Mutating a minibinder against a phage gp6-like head-tail connector protein

The surface that this binder covers is mostly helical, with aliphatic and aromatic side chains lying among charged and polar ones. It belongs to a phage gp6-like head-tail connector protein from Paenibacillus, and the 93-residue minibinder meets it with its second and third helices.

Target sequence: MAVTLQHVKDYLRIDTDDEDEMLEIMLAAAKESLEQAGVPESEKALYKVAVFLHVSMHYENRNPEKKMDGYDQVFINIIPKLKDGL

Starting binder: MERILKRLEKNQKEVDELEEKAEKKVEEEDEDEKKILEKLLEQLDILRKALDPAFFVWMQMEEEGASDDEEEELEEAVDVLEDMVDSYKRYLN

Folding the sequences together gives this model.
Amino acid sequence: MAVTLQHVKDYLRIDTDDEDEMLEIMLAAAKESLEQAGVPESEKALYKVAVFLHVSMHYENRNPEKKMDGYDQVFINIIPKLKDGL
Amino acid sequence: MERILKRLEKNQKEVDELEEKAEKKVEEEDEDEKKILEKLLEQLDILRKALDPAFFVWMQMEEEGASDDEEEELEEAVDVLEDMVDSYKRYLN
């Protein structure tokens, strides 16, 4: 039940292979971002939710000049819960 | 798993209702409260977006079959999201 590239494409409803390299990078970045916050990769449902959320927000907001302040607030609530589940 | 789906649906509906309430308050409040409410609207939008992956994980577990441990883990994720919804409810209600 680990999050794969195909799971990301299914979640985002992407039918082509044109963006596979970009999506792989985004998936890896999501996992790395969570690890740097102290949340190692796992098969927990909340971890998967956090990964999908991270990828979807960056995919939908591919404008590099704009930051997502609300995104940070949601993650602030999620990250401590993931750490407590260790 | 049907219990978890109903909890997800309830929370999604509650987020929708909270956004409507906050949007009305933004129109009625002074500048200081308007800034706070606009920040809350951004957080509610993100919370709504966090519920979508939870629905997706639920569907994957339904298709593949979930162990009792996996079902409990999804329920814990729903608990986290529901707590976030409930905190916004207390603030806006």

All structures and binding effects described here are computed, and none is measured. Each step mutates the best design so far, called the reference, and compares the variant with it. Residues belong to the binder unless identified as the target's.

The first step makes p.Ala50Leu in helix 2, and the variant is predicted to bind about as well as the starting design. Alanine rests on target Leu53, whereas the longer leucine reaches target Val74 and Ile78. Contacts shift elsewhere too, and Lys49 loses its salt bridge to target Glu60, so gains and losses may cancel. The starting design remains the reference.

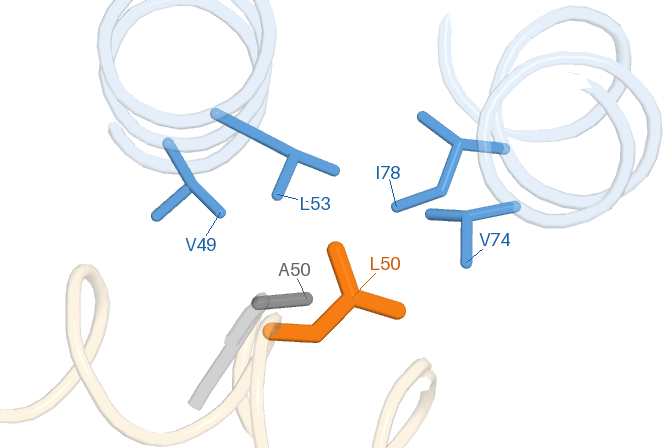
The p.Ala50Leu site, with the old side chain in gray, the new one in orange, and target Val49, Leu53, Val74 and Ile78 in blue. The close-ups each come from a single predicted structure, whose polar contacts are dashed; some don't hold up in repeat predictions, and the text doesn't count them.

Against the reference, p.Glu42Asp is predicted to leave binding essentially unchanged. This helix 2 glutamate only grazes target Gly70, and aspartate, with the same charge on a shorter chain, makes no lasting contact. There seems little to lose, and the reference stands.

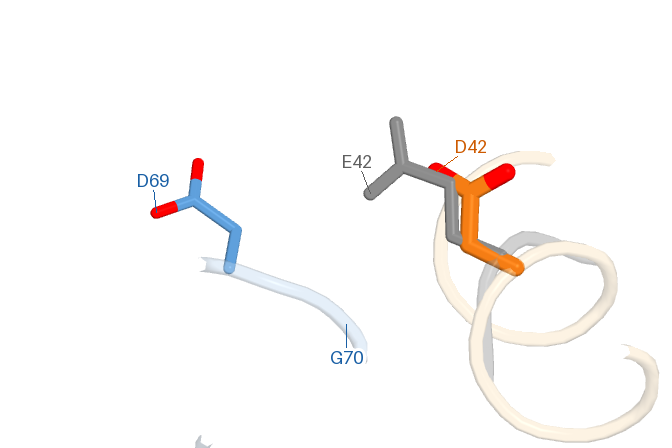
The p.Glu42Asp site with target Asp69 and Gly70.

The predicted outcome for p.Glu73Tyr with p.Ala77Glu, both in helix 3, is a large loss. In the reference, Glu73 lies against target Lys44, and Ala77 against target Ala45 and Leu46. The variant cannot be placed reliably on the target, so its contacts are unknown. Forcing a charge against nonpolar side chains could be costly, but the bulky tyrosine may also contribute. Both are dropped.

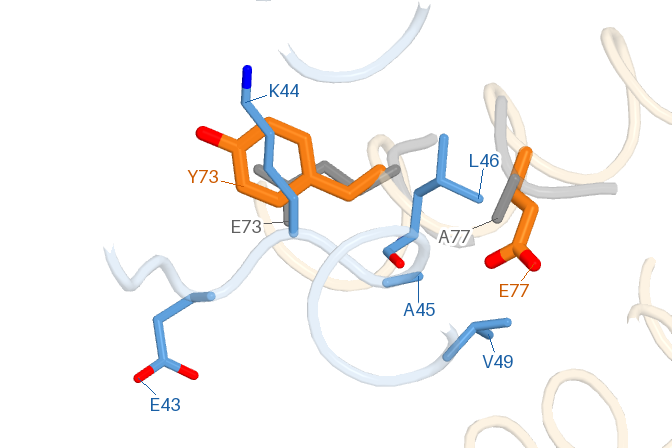
The p.Ala77Glu and p.Glu73Tyr sites with target Glu43, Lys44, Ala45, Leu46 and Val49.

With p.Glu42Ala and p.Pro53Ile in helix 2, modelled binding surpasses that of the reference. Ile53 keeps proline's contacts with target Tyr11, Val49 and Phe52 and adds target Leu53, which binder Ile46 now also meets. Ala42 merely brushes target Asp69 and Gly70. Isoleucine plausibly fills this hydrophobic patch better while restoring the backbone hydrogen-bond donor that proline lacks, though removing a negative charge near target Asp69 could help too. Both mutations enter the reference.

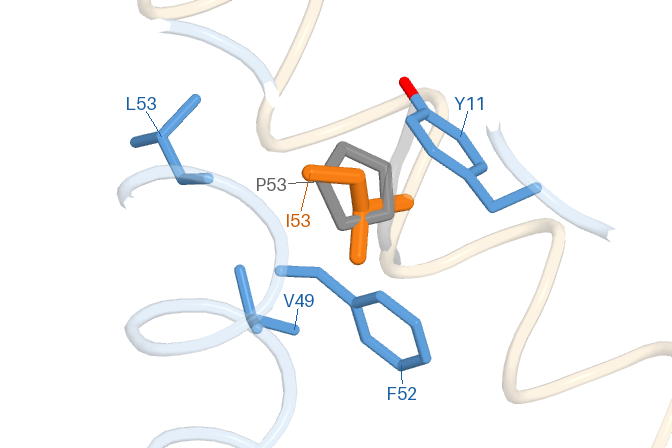
The p.Pro53Ile site with target Tyr11, Val49, Phe52 and Leu53.

Next come p.Arg48Lys in helix 2 and p.Glu75Ala in helix 3, and variant and reference are expected to bind alike. Neither position holds a steady contact with the target before or after. Glu73 stops packing against target Lys44 at no evident cost, and the pair is not kept.

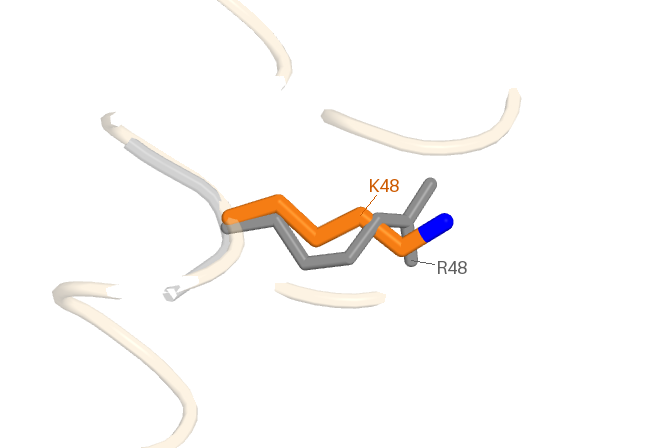
The p.Arg48Lys site, with no target residue near enough to draw.

Compared with the reference, p.Glu73Ser is predicted to make a better binder. Serine still lies against target Lys44 and adds a hydrogen bond to the backbone of target Ala45, while Glu76 gains contact with target Leu86. This mutation acts alone, so it earns the credit, probably because a short side chain holds its hydroxyl at a suitable distance from the target's main chain. It is carried forward.

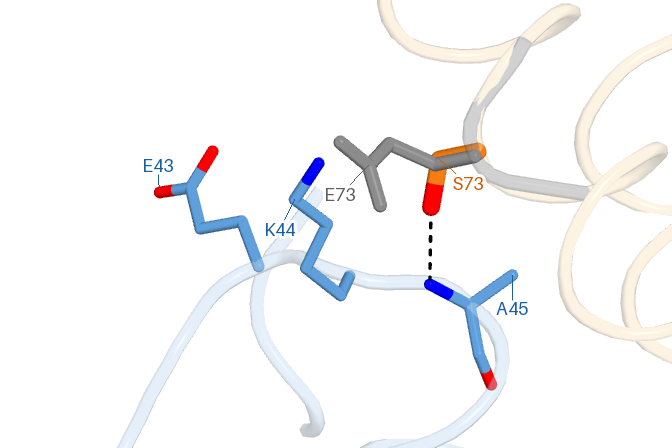
The p.Glu73Ser site with target Glu43, Lys44 and Ala45.

For p.Glu70Gln with p.Leu74Tyr in helix 3, the computed result is a loss. Glu70 hydrogen-bonds to the backbone of target Met1, a residue that glutamine scarcely reaches. Tyrosine stays on target Ala45 as leucine does, but Glu76 loses its salt bridge to target Lys44 and its contact with target Leu86. Either the missing hydrogen bond or the larger ring could be responsible, and neither mutation is retained.

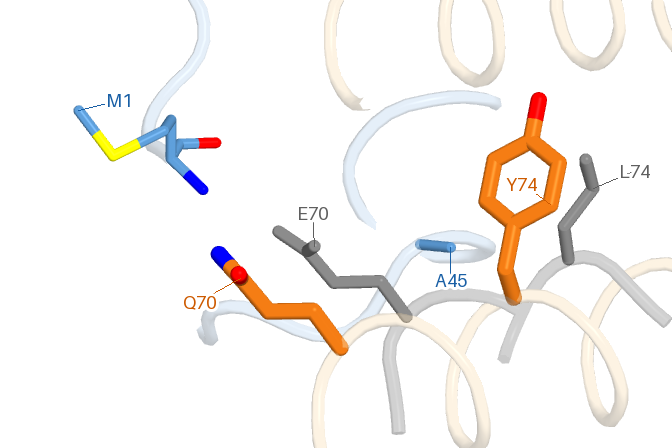
The p.Leu74Tyr and p.Glu70Gln sites with target Met1 and Ala45.

Predicted binding with p.Leu47Met and p.Ile53Leu resembles that of the reference. In helix 2, methionine turns a glancing touch on target Val74 into a fuller contact. Leucine meets target Tyr11, Val49, Phe52 and Leu53 just as isoleucine does, suggesting that the patch accepts either aliphatic shape. The reference is unchanged.

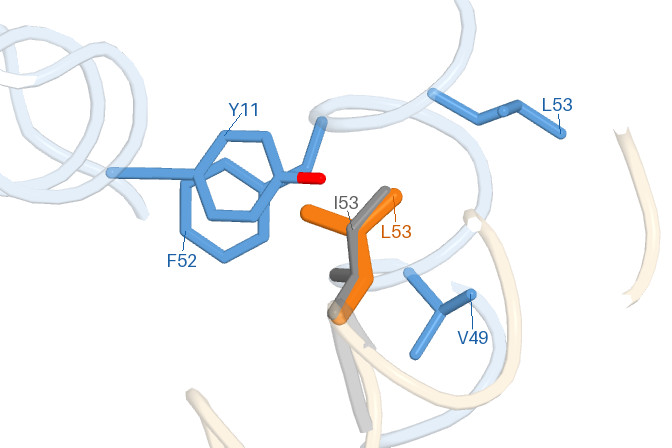
The p.Ile53Leu site with target Tyr11, Val49, Phe52 and Leu53.

Set beside the reference, the p.Leu74Ile variant is predicted to bind about the same. Both isomers rest on target Ala45. Val57 picks up contacts with target Lys48 and Phe52 without a discernible benefit, so Leu74 stays.

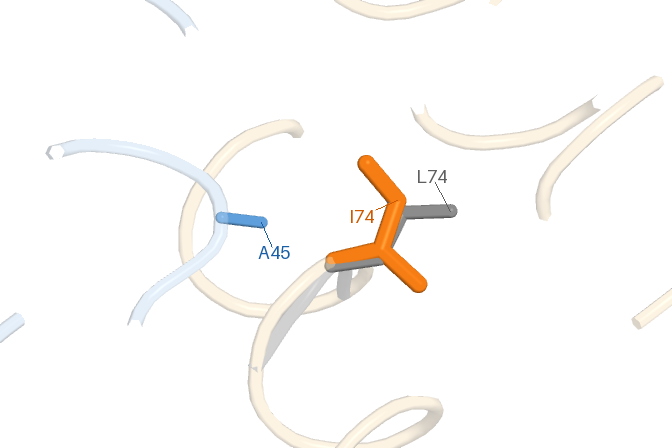
The p.Leu74Ile site with target Ala45.

Together, p.Ile53Tyr and p.Gln60Leu in helix 2 are expected to give a poorer binder. Tyrosine keeps isoleucine's partners and adds a hydrogen bond to target Ser56, while Leu60 touches target His7 but cannot hydrogen-bond to it as glutamine does. The salt bridge from Lys49 to target Glu60 also disappears. The ring may crowd the patch, or the lost polar contacts may outweigh the new one. Both mutations are discarded.

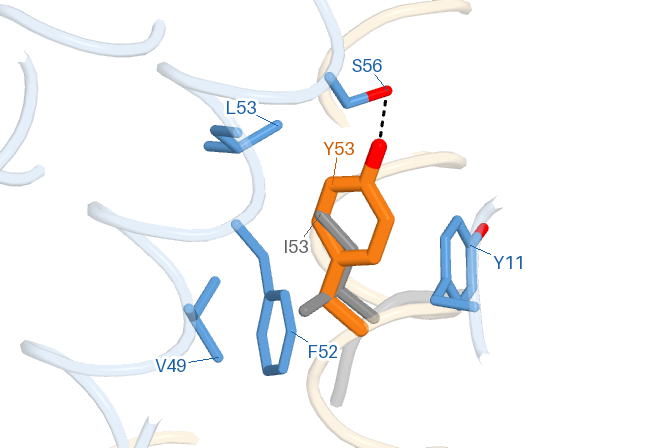
The p.Ile53Tyr site with target Tyr11, Val49, Phe52, Leu53 and Ser56.

The modelled outcome for p.Ile53Leu with p.Ala54Asn is a loss. Leucine again covers the hydrophobic patch, and residue 54 only skims target Val49 in either form, so the contacts offer no clear explanation. Since leucine is tolerated in its earlier pairing, suspicion falls on asparagine, which is polar and less suited to a helix than alanine. The reference holds.

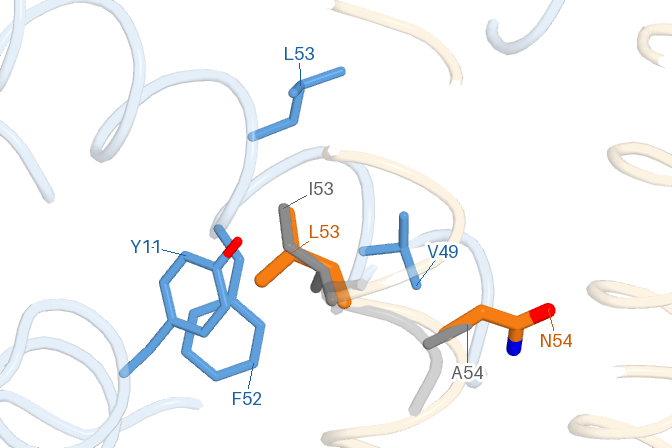
The p.Ile53Leu and p.Ala54Asn sites with target Tyr11, Val49, Phe52 and Leu53.

With p.Ile46Val in helix 2 and p.Glu76Asp in helix 3, computed binding exceeds that of the reference. Valine keeps target Leu53, Gly70, Tyr71 and Val74 as partners but lets go of target Met57. Aspartate stays against target Leu86 and gives up the salt bridge to target Lys44. These lost contacts do not explain a gain, although shorter side chains might let the helices settle more comfortably. The pair joins the reference, with neither credited separately.

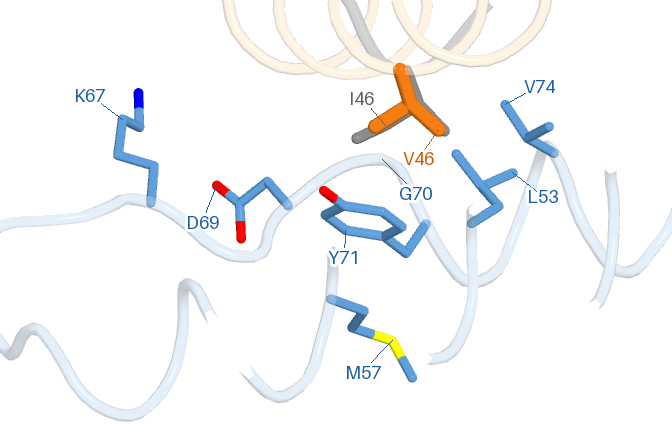
The p.Ile46Val site with nearby target residues, including Leu53, Met57, Gly70, Tyr71 and Val74.

A variant carrying p.Lys35Arg and p.Phe56Trp in helix 2 is predicted to bind as the new reference does. Residue 35 has no stable target contact either way. Tryptophan retains phenylalanine's packing against target Tyr11 and Phe52 and trades target Asp10 for target His7, so either aromatic ring appears to serve. Neither mutation is adopted.

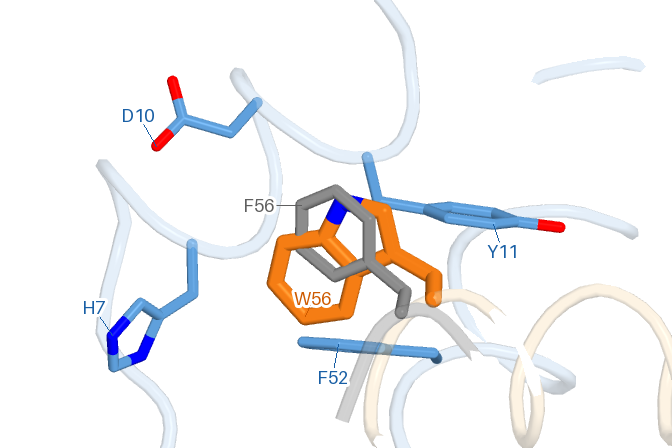
The p.Phe56Trp site with target His7, Asp10, Tyr11 and Phe52.

The helix 2 mutation p.Val57Leu is expected to leave affinity about where it is. Valine lightly touches target Ala45 and Lys48, while leucine settles against both and reaches target Met1. The added contact brings no clear advantage, and Val57 remains.

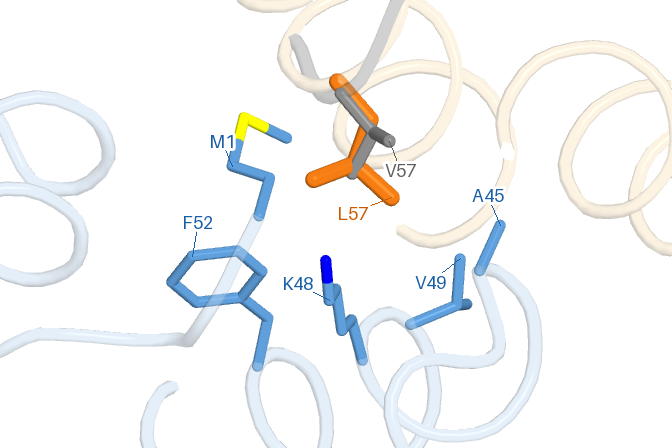
The p.Val57Leu site with target Met1, Ala45, Lys48, Val49 and Phe52.

For p.Gln43Gly, also in helix 2, the predicted outcome is a wash. Glutamine lies against target Gln73, which glycine hardly touches, but the Lys39 backbone and Tyr88 now form hydrogen bonds with that target residue. These may compensate for the missing side chain. The reference keeps Gln43.

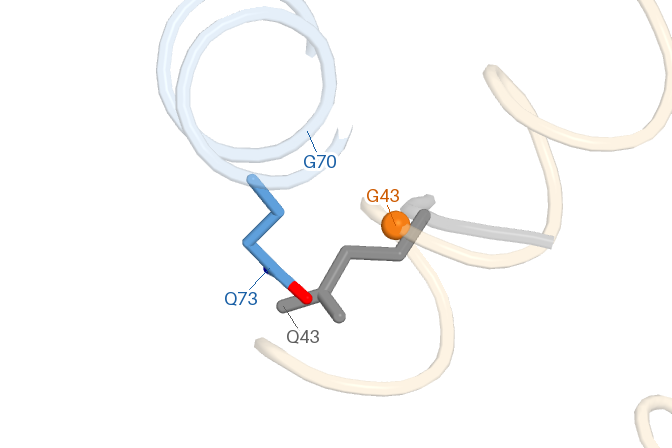
The p.Gln43Gly site with target Gly70 and Gln73.

Modelled binding with p.Phe55Leu and p.Glu64Gln in helix 2 is similar to that of the reference. Residue 55 makes no lasting target contact in either form. Gln64 meets target Met1, whereas the glutamate has no steady partner on the target. The pair is set aside.

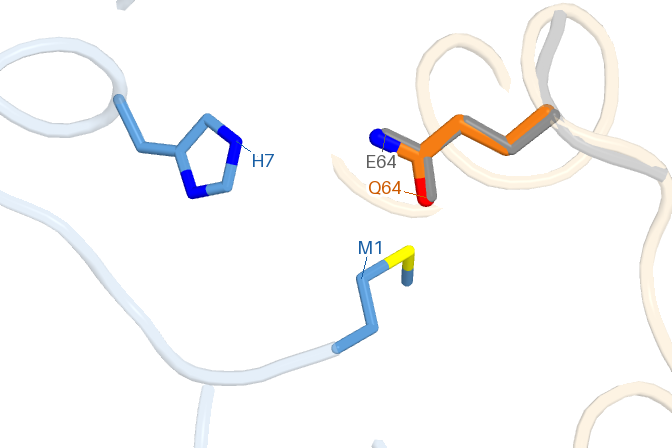
The p.Glu64Gln site with target Met1 and His7.

With p.Glu64Gln alone, variant and reference are again predicted to bind alike. The contact with target Met1 reappears, suggesting that it is worth little and that p.Phe55Leu hides no benefit in the previous step. Glu64 stays.

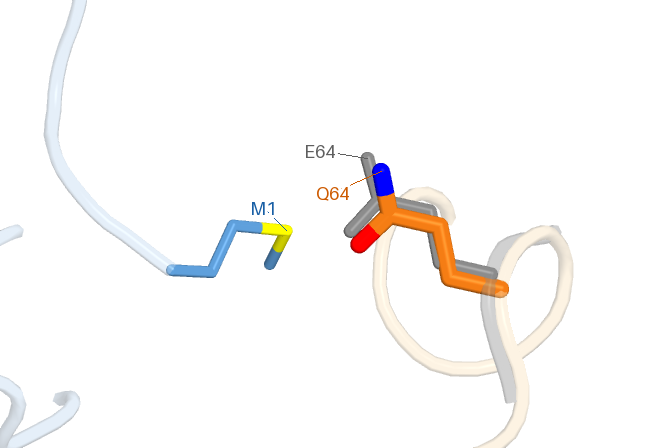
The p.Glu64Gln site with target Met1.

Against the reference, p.Leu74Glu with p.Val80Thr is predicted to yield a weaker binder. These helix 3 positions keep their partners, target Ala45 for residue 74 and target Leu46 and Lys81 for residue 80. However, Ser73 no longer packs against target Lys44, nor Asp76 against target Leu86. Both mutations put polar groups where hydrocarbon had been, which may impose a cost for shedding water. Their shares cannot be separated, and both are dropped.

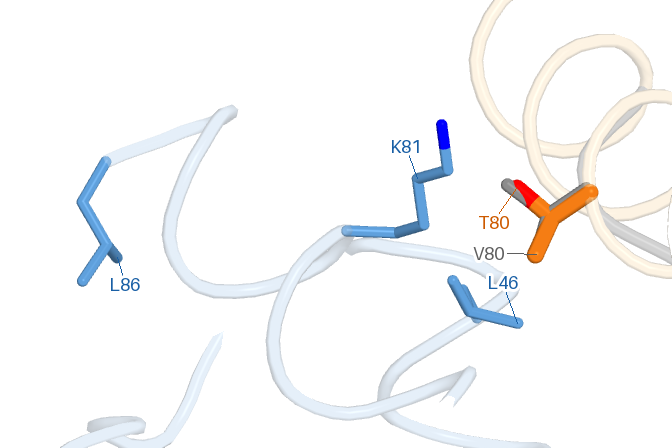
The p.Val80Thr site with target Leu46, Lys81 and Leu86.

The computed outcome for p.Glu70Asn with p.Ala77Leu is a large loss. Residue 70 makes only faint contacts before and after. Ala77 sits on target Ala45 and Leu46, whereas leucine leaves the former and extends to target Val49 and Ile78. Meanwhile, Phe56 loses target Tyr11, Asp76 loses target Leu86, and Val80 loses target Leu46. Such scattered losses suggest that leucine wedges the surfaces out of register, though a contribution from asparagine cannot be excluded. Neither is kept.

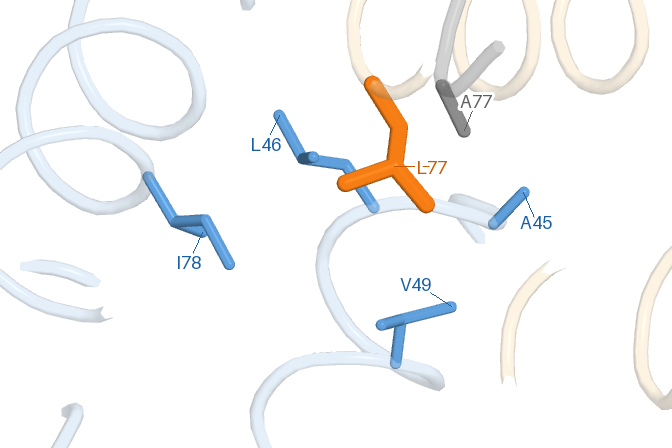
The p.Ala77Leu site with target Ala45, Leu46, Val49 and Ile78.

The best design overall carries p.Glu42Ala, p.Ile46Val, p.Pro53Ile, p.Glu73Ser and p.Glu76Asp. It is predicted to bind far better than the starting design, and its interface is modelled with confidence.

Final binder: MERILKRLEKNQKEVDELEEKAEKKVEEEDEDEKKILEKLLAQLDVLRKALDIAFFVWMQMEEEGASDDEEESLEDAVDVLEDMVDSYKRYLN

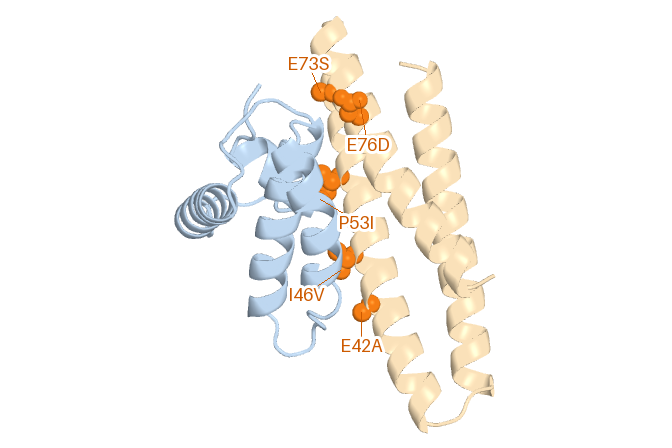
The whole final complex, with the target in pale blue, the binder in pale orange, and side chains that differ from the start as orange spheres.

On helix 2, the predictions favor an aliphatic residue at position 53, isoleucine or apparently leucine, against target Tyr11, Val49, Phe52 and Leu53. Around it sit an aromatic ring at 56, a compact hydrophobic residue at 46, and Lys49 paired with target Glu60. On helix 3, they favor serine at 73 to bond with the target backbone, alanine at 77, and aliphatic side chains at 74 and 80, with the unmutated Met84 covering target Val74 and Asn77. Ala42 is supported only together with Ile53, and Asp76 only together with Val46.

The predictions argue against bulk or charge at 77 most strongly, and also against tyrosine at 53 or 74, polar replacements at 54, 74 or 80, and giving up the hydrogen bonds seen at 60 and 70, although each warning comes from paired mutations. Extra contacts alone often bring no predicted gain, so this target appears to want side chains that fit closely without displacing their neighbors.